# Side-chain swaps in a minibinder against an FHA domain

The target is an FHA domain-containing protein from Actinomycetota: MRCRRCGHENAPGANYCSSCGAALVGIDDTTVALAAIEDRQELEAELGNLLTELPAGMGMLVVRRGPNAGSTYVLDADTTTVGRHPDSDLFLDDVTVSRRHAVIRRASPETYEIADVGSLNGTYVDHVRIESAPLQDMNEIQIGRFVLTFVLGSGSAAPASAANRDEGHT

The starting binder has 76 residues: GNPPFDADTEVTIILKNGKVDYMKAKELLDIAEKLGVKSEEDAEKFKDYLVEEKGIKAERAENVALNVIDIIEALN

Folding the sequences together gives this model.
């Protein structure tokens, strides 16, 4: 079975590509992109000022699953280490996270990439196992049992815009 | 849950020539067992083996060695 994402030939009956981790039976990229747009609007409502104050092109991670769900991490450094080692820039304290798991690089002021640095459980972007990949707005990152959403500031950097909603902010 | 990883999971490695390749987590654990790797004090010999015998780029070999040792220590 040939992977549509990377072209690797997989064993019959495989559910995921052994090379890139893509689902061998899945939805097309257009359907995923539309779902991500709707999810961003929902996330903007939940995060409020945190996302509206994010400069255009600056990245942020939002923890969606784990003991600290809802926590955010602004990616304002050129390199951000991710792992269970206490000296990691993003410290994910769970046995399913490798000590040195991944690195996020700011490739230019508005572009980011993530690389797995030898983890035992792999690094996944939108359910695809990666060695390295560019990060795009609303990508879902899985590192061990943690699930994070990568968001970019979209140019809505003006504070206290009319889109300020307080319903989920307690 | 336990175990903290799938032994059939492929760990990404980088060869000295820069090519990306993979090793199963089980293979790495088997190597560590054969070398007598038990803790972080054994990290240098494990890294050196991965560099010399598997042709893995040194920085990646160090990371992988430490990550495997971390699991070994958790299992012991």
């Amino acid at each position: 079975m040939r992977c549509r994402r990377c072209g690797h030939e997989n064993a019959p009956g495989a559910n995921y590509c052994s090379s890139c981790g893509a689902a061998l039976v899945g939805i097309d990229d257009t359907t995923v992109a539309l779902a991500a747009i709707e999810d961003r609007q929902e996330l903007e409502a939940e995060l409020g000022n945190l996302l509206t104050e994010l400069p255009a092109g600056m990245g942020m991670l939002v923890v969606r699953r784990g003991p600290n769900a809802g926590s955010t991490y602004v990616l304002d450094a050129d390199t951000t280490t991710v792992g269970r080692h206490p000296d990691s820039d993003l410290f994910l304290d769970d046995v399913t996270v490798s000590r040195r798991h991944a690195v996020i690089r700011r490739a230019s002021p508005e572009t980011y990439e993530i690389a797995d640095v030898g983890s035992l459980n792999g690094t996944y972007v939108d359910h695809v196992r990666i060695e390295s990949a560019p990060l795009q707005d609303m990508n879902e990152i899985q590192i061990g049992r943690f699930v994070l959403t990568f968001v970019l500031g979209s140019g809505s950097a003006a504070p206290a815009s009319a889109a300020n909603r307080d319903e989920g902010h307690t | 849950g336990n175990p903290p990883f799938d032994a059939d999971t492929e760990v990404t490695i980088i060869l000295k020539n820069g090519k990306v390749d993979y090793m199963k987590a089980k293979e790495l654990l088997d190597i560590a067992e054969k070398l007598g790797v038990k803790s972080e004090e054994d990290a240098e010999k494990f890294k050196d083996y991965l560099v010399e015998e598997k042709g893995i780029k040194a920085e990646r070999a160090e990371n992988v060695a430490l990550n495997v040792i971390d699991i070994i220590e958790a299992l012991n």

The site on the target consists mostly of loops. It includes an arginine-rich patch (Arg84, Arg99 and Arg100) with Val95, Thr96 and Ser98, the stretch from Asp116 to Asn121, and Arg129 and Glu131. The binder meets it with its N-terminal loop, its strands and its third helix. Throughout, residues numbered 84 or higher are the target's, and lower numbers are the binder's.

All structures and outcomes here come from computational prediction, not measurement, and real binding may differ.

## 1. Positions 63 and 70

The first design has glutamate in place of both Asn63 and Asp70, in helix 3. Asn63 hydrogen-bonds to the target's Arg100 and Val117 backbone, while Asp70 forms salt bridges with Arg84 and Arg99.

It is predicted to bind far worse than the starting binder, and no reliable binding arrangement emerges. Added negative charge might seem to suit the arginines, but both side chains grow longer, and glutamate lacks asparagine's hydrogen-bond donor. Either swap could be responsible.

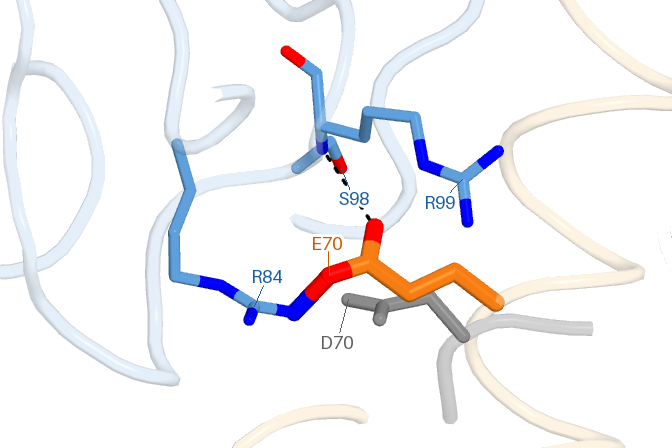
Glutamate in place of Asp70 near the target's Arg84, Ser98 and Arg99, with the old side chain gray, the new one orange and target residues blue. These views use one predicted model apiece and draw its polar contacts as dashes; the discussion ignores those that don't recur across predictions.

## 2. Position 11

Isoleucine goes in place of Val11, a residue of strand 1 that rests against the target's Gly118 and Leu120.

Predicted affinity is lower. Ile11 keeps both contacts, but Pro4 loses its backbone hydrogen bond to Asn121 and Val64 leaves Gly118. The extra methyl group may shift the way this version of the binder sits.

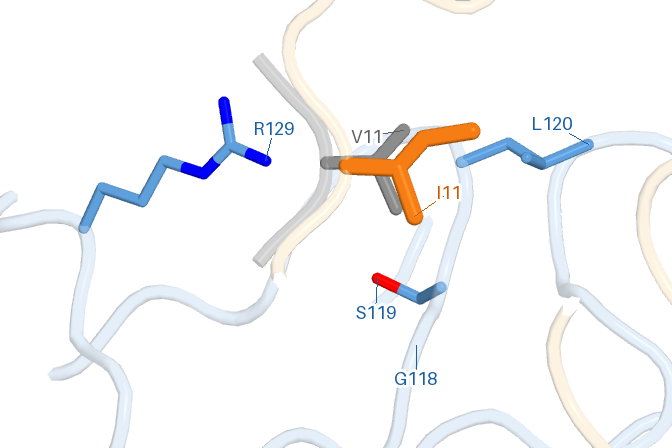
Isoleucine in place of Val11, with the target's Gly118, Ser119, Leu120 and Arg129.

## 3. Positions 22 and 70

This design puts proline in place of Tyr22 and threonine in place of Asp70. Tyr22, in strand 2, has no lasting target contact, whereas Asp70 pairs with Arg84 and Arg99.

The predicted effect is strongly negative, and the binder cannot be placed with confidence. Threonine has no charge to offer the arginines, and proline may disrupt the strand; the two effects cannot be separated.

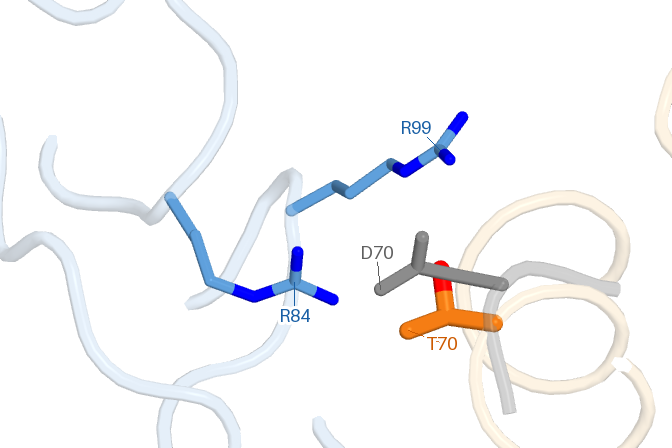
Threonine in place of Asp70, with the target's Arg84 and Arg99.

## 4. Position 60

The swap is glutamate in place of Arg60, in helix 3. The arginine hydrogen-bonds to the backbone of Asp116 and Val117, lies against Val117 and Gly118, and forms a salt bridge with Glu131.

The design is far inferior by the score, and its position on the target is uncertain. Glutamate cannot donate hydrogen bonds to backbone carbonyls, and it is probably repelled by Asp116 and Glu131.

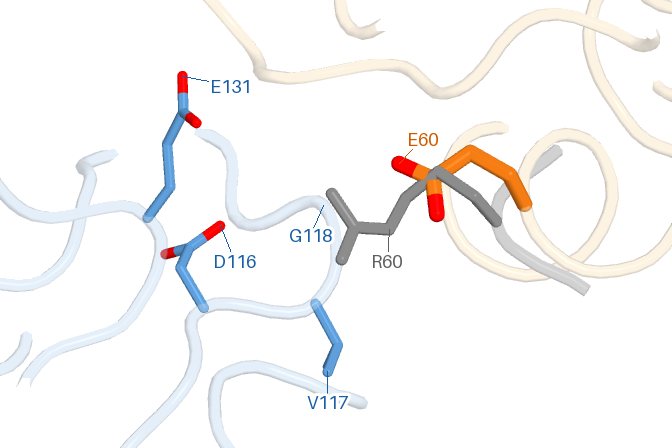
Glutamate in place of Arg60, with the target's Asp116, Val117, Gly118 and Glu131.

## 5. Position 9

Here aspartate stands in place of Thr9, a loop residue in contact with the target's Asn121.

The design is predicted to bind more weakly. Asp9 only grazes Leu120 and Asn121, and the bond from Pro4 to Asn121 disappears. A carboxylate is costly to strip of water and seems to find no compensating partner here.

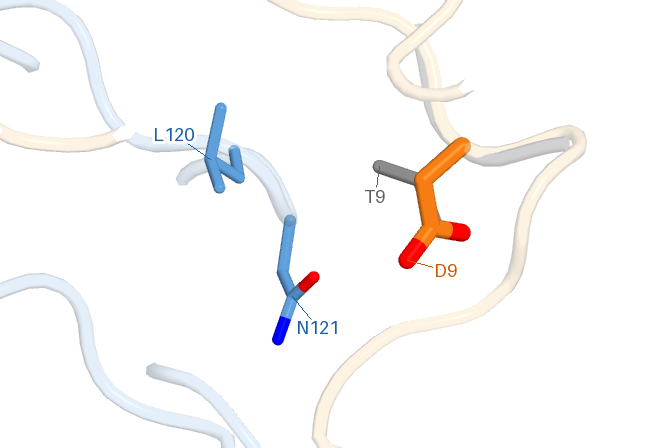
Aspartate in place of Thr9 near the target's Leu120 and Asn121, with the old binder overlaid on the new pose.

## 6. Position 9

Next comes asparagine in place of Thr9, the same residue that lies against Asn121.

The design is predicted to bind more tightly and becomes the best design so far, so Asn9 is carried forward. It hydrogen-bonds to Asn121 and to the backbone of Leu120. Asparagine is close to aspartate in shape, which suggests that the advantage lies in a neutral amide able to donate as well as accept hydrogen bonds.

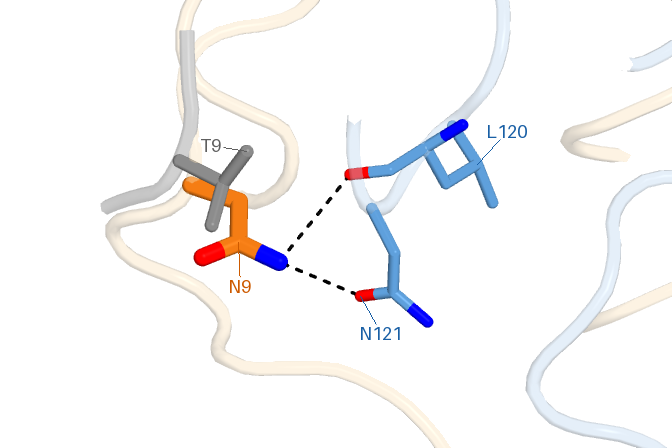
Asparagine in place of Thr9, with the target's Leu120 and Asn121.

## 7. Positions 60 and 63

This design has valine in place of Arg60 and tyrosine in place of Asn63. Arg60 bonds to the backbone of Asp116 and Val117, and Asn63 to Arg100 and the Val117 backbone.

Predicted affinity is much lower than for the Asn9 design, with no dependable model of the complex. Valine is short and nonpolar, and tyrosine may be too bulky, so together they probably dismantle the hydrogen bonding around Val117.

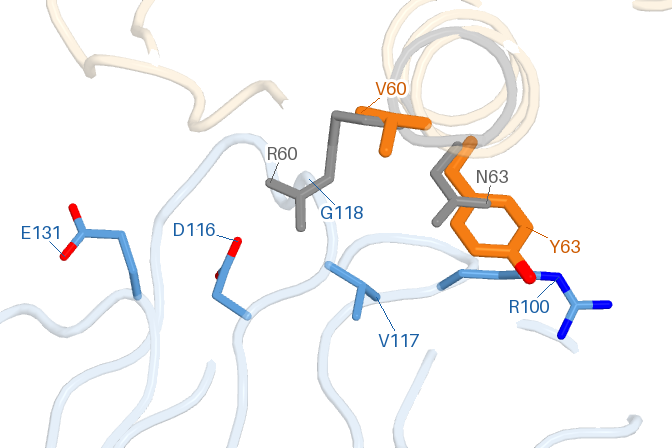
Valine in place of Arg60 and tyrosine in place of Asn63, with the target's Arg100, Asp116, Val117, Gly118 and Glu131.

## 8. Position 63

The only swap is histidine in place of Asn63, whose amide links the target's Arg100 and Val117.

The predicted effect is negative. His63 touches both residues but hydrogen-bonds to neither. Glu62 also loses its salt bridge with Arg100, although Asp70 gains one with Arg99. The ring apparently fills the space without reproducing the amide's bonding geometry.

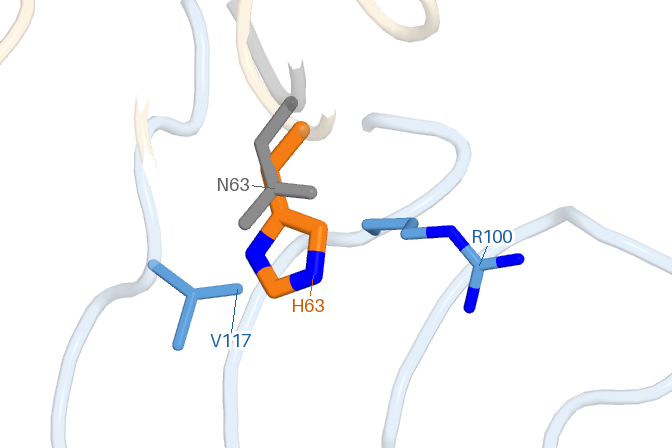
Histidine in place of Asn63, with the target's Arg100 and Val117.

## 9. Positions 60 and 67

Lysine in place of Arg60 is combined with aspartate in place of Asn67. Arg60 bonds to the backbone of Asp116 and Val117. Asn67, further along helix 3, lies against Ser98 and Arg100 and bonds to the backbone of Arg99, Arg100 and Gly118.

The design is predicted to bind much more weakly. Lys60 bonds to the backbone of Val117 and Gly118 but misses Asp116. Asp67 bonds to Ser98 and the Arg99 backbone, giving up Arg100 and Gly118, and contacts around the binder's loop and first strand rearrange. Both swaps reduce the capacity to donate hydrogen bonds, which may matter against so much exposed backbone.

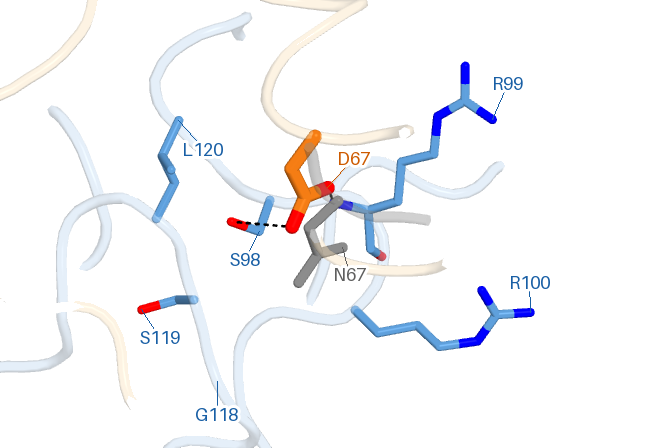
Aspartate in place of Asn67, with the target's Ser98, Arg99, Arg100, Gly118, Ser119 and Leu120.

## 10. Positions 11 and 74

This design has isoleucine in place of Val11 and methionine in place of Ala74. Val11 contacts Gly118 and Leu120, while Ala74, near the end of helix 3, makes no consistent target contact.

It is far superior by the score and becomes the best design so far, carrying Asn9, Ile11 and Met74 forward. Ile11 keeps valine's partners, Met74 reaches Arg84 and Val95, and Asp70 now also nestles against Arg99.

Methionine's long, flexible side chain plausibly covers nonpolar surface that alanine cannot reach. Isoleucine alone was unfavorable in design 2, but that binder lacked Asn9, and Met74 is never tested alone, so the gain belongs to the pair.

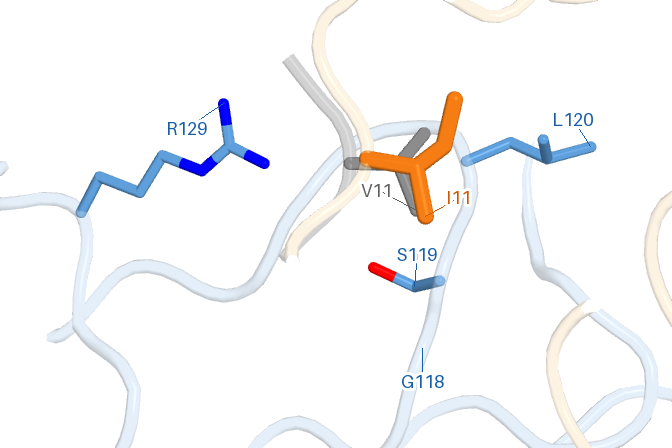
Isoleucine in place of Val11, with the target's Gly118, Ser119, Leu120 and Arg129.

## 11. Position 5

Tyrosine goes in place of Phe5, a loop residue that only brushes the target's Asn121.

The design is predicted to bind worse than the best design so far. Tyr5 makes only glancing contact with Leu120 and Asn121, and Ile11 picks up Ser119. The added hydroxyl finds no bonding partner on the target, but the contacts do not clearly explain the decline.

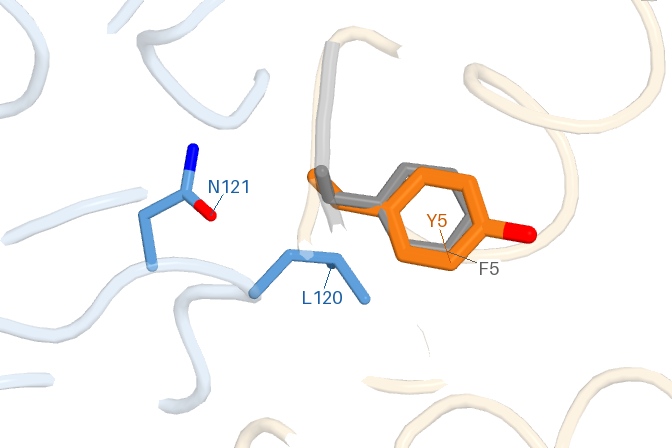
Tyrosine in place of Phe5, with the target's Leu120 and Asn121.

## 12. Positions 17 and 44

The swaps are aspartate in place of Asn17, in a loop, and lysine in place of Glu44, in helix 2. Neither original residue steadily touches the target.

Predicted affinity is about the same, and the swaps are not kept. The new side chains also stay out of the interface, which probably explains why their charges make little difference.

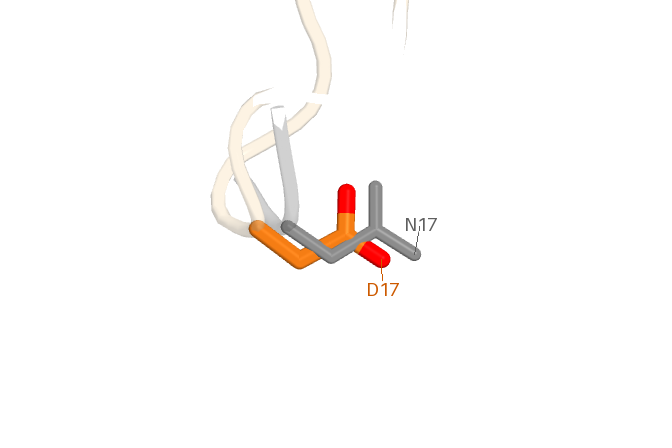
Aspartate in place of Asn17, with no target residue close enough to be drawn.

## 13. Position 12

This design has glutamine in place of Thr12, which lies in strand 1 and both touches and hydrogen-bonds to the target's Glu131.

The predicted effect is essentially neutral, and Thr12 stays. Gln12 keeps the contact without the hydrogen bond, suggesting that this bond contributes little.

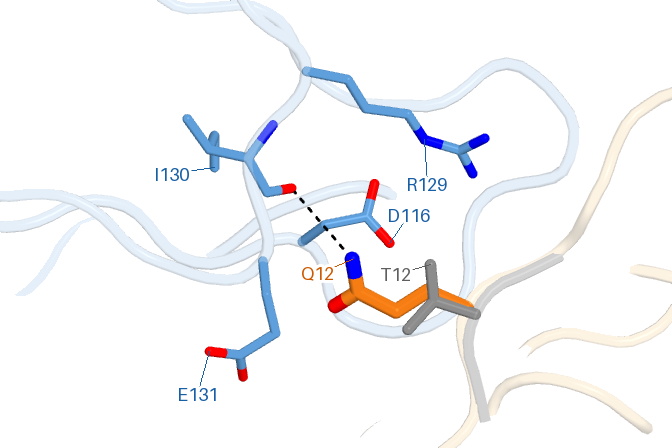
Glutamine in place of Thr12, with the target's Asp116, Arg129, Ile130 and Glu131.

## 14. Position 10

Leucine is tried in place of Glu10, whose backbone hydrogen-bonds to the target's Arg129.

The design is inferior by the score. The backbone bond survives, so the contacts offer no direct explanation. Glutamate may provide a longer-range attraction to Arg129, or simply suit an exposed position better than leucine does.

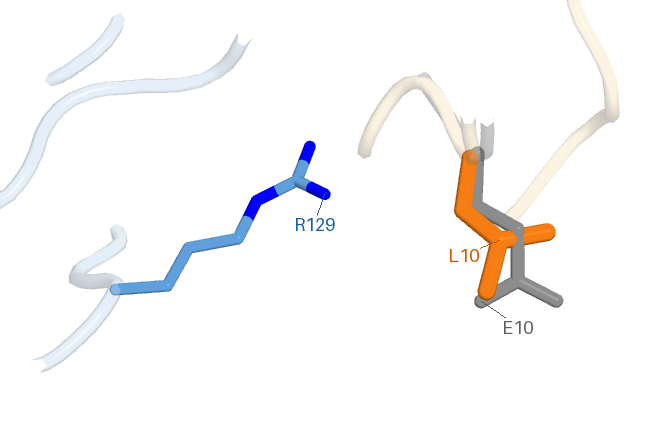
Leucine in place of Glu10, with the target's Arg129.

## 15. Position 25

The swap is leucine in place of Ala25, a residue of helix 1 with no regular target contact.

The design is predicted to bind about as well as the best design so far and is not adopted. Leu25 reaches Leu120, Phe5 settles against Val95 and Leu120, and Pro4 meets Thr96, but Ile11 loses Gly118. The packing seems to be redistributed without a net benefit.

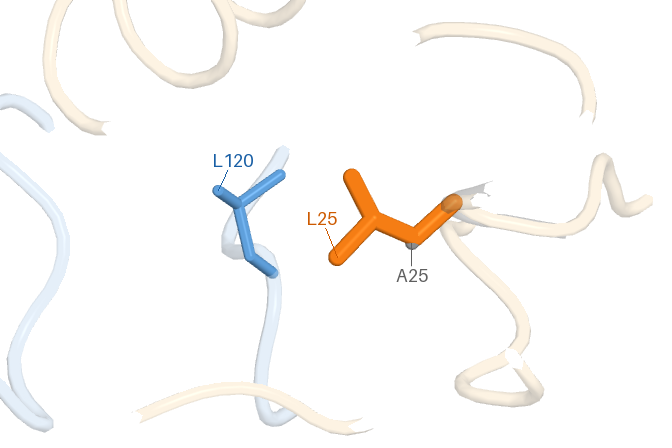
Leucine in place of Ala25 near the target's Leu120, with the old binder overlaid on the new pose.

## 16. Positions 6 and 12

Serine in place of Asp6 accompanies glutamine in place of Thr12. Asp6 is a loop residue without a stable target contact, and Thr12 hydrogen-bonds to Glu131.

Predicted affinity is practically unchanged, and neither swap is retained. Ser6 forms no steady contact, Gln12 again touches Glu131 without bonding to it, and Phe5 gains contact with Leu120. Together with design 13, this suggests that both positions have some latitude.

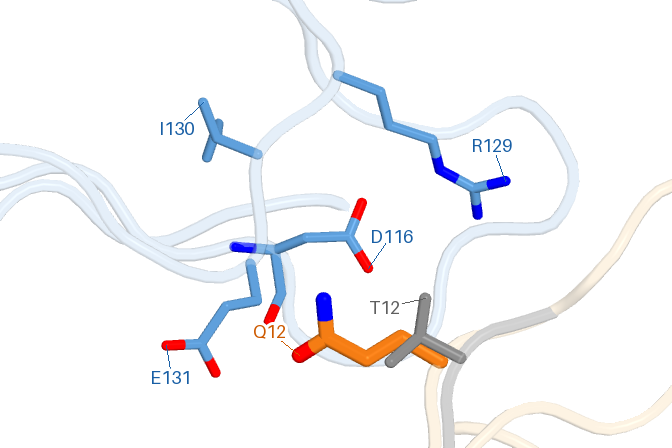
Glutamine in place of Thr12, with the target's Asp116, Arg129, Ile130 and Glu131.

## 17. Positions 62 and 70

This design puts tyrosine in place of Glu62 and asparagine in place of Asp70. Glu62 forms a salt bridge with the target's Arg100, and Asp70 does so with Arg84 and Arg99.

The predicted effect is large and negative. Tyr62 makes no lasting contact, while Asn70 hydrogen-bonds to Arg84 and rests against Arg99. The salt bridges are gone, and Asn63 also loses its bond to Arg100. Removing negative charge opposite the arginines is the likely cause, though each swap's share is unknown.

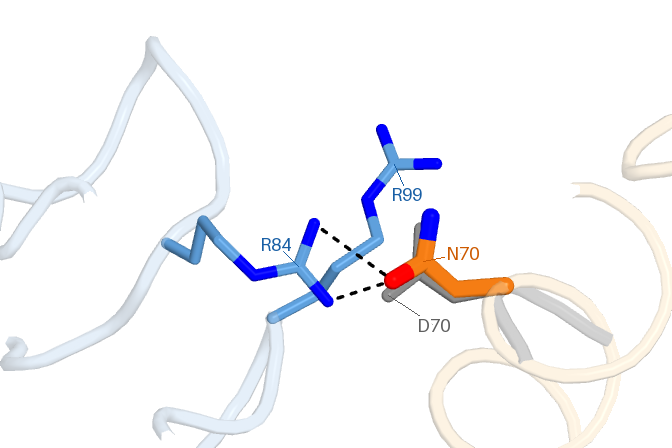
Asparagine in place of Asp70, with the target's Arg84 and Arg99.

## The best design and what the target favors

Design 10 is the best overall, with asparagine in place of Thr9, isoleucine in place of Val11 and methionine in place of Ala74. It is predicted to bind far better than the starting binder, and its interface is modelled with confidence.

Its sequence is: GNPPFDADNEITIILKNGKVDYMKAKELLDIAEKLGVKSEEDAEKFKDYLVEEKGIKAERAENVALNVIDIIEMLN

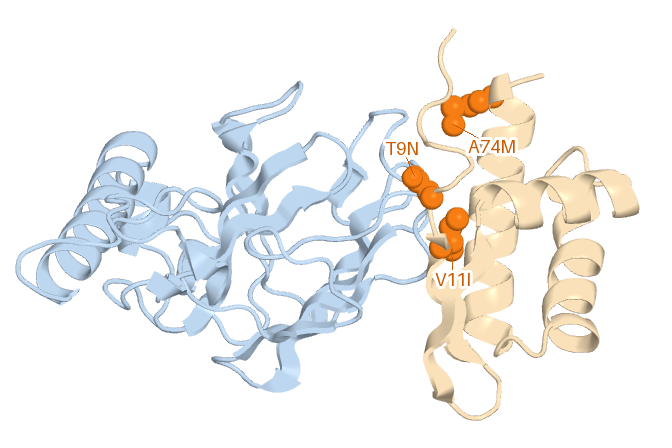
The final complex, with the target pale blue, the binder pale orange and the side chains that differ from the start as orange spheres.

The predictions favor a precisely fitted polar face on helix 3. Arg60, Asn63 and Asn67 hydrogen-bond to exposed target backbone at Asp116 to Gly118 and at Arg99 and Arg100, which appears to call for arginine's reach and asparagine's compact amide. Glu62 and Asp70 supply negative charge to the target's arginines. Every design altering one of these positions is inferior by the score, although only Arg60 and Asn63 are tested singly.

Around this core, the predictions favor a neutral amide at position 9 for Leu120 and Asn121. They also favor nonpolar side chains at 11 and 71 against Leu120 and at 74 against Arg84 and Val95, with Ile11 and Met74 supported as a pair. Positions 6, 12, 17, 25 and 44 tolerate the swaps tried without a predicted gain.

The predictions argue against an acid at 9 or 60, a ring at 63, tyrosine at 5, leucine at 10, and combinations that remove the acids facing the target's arginine patch.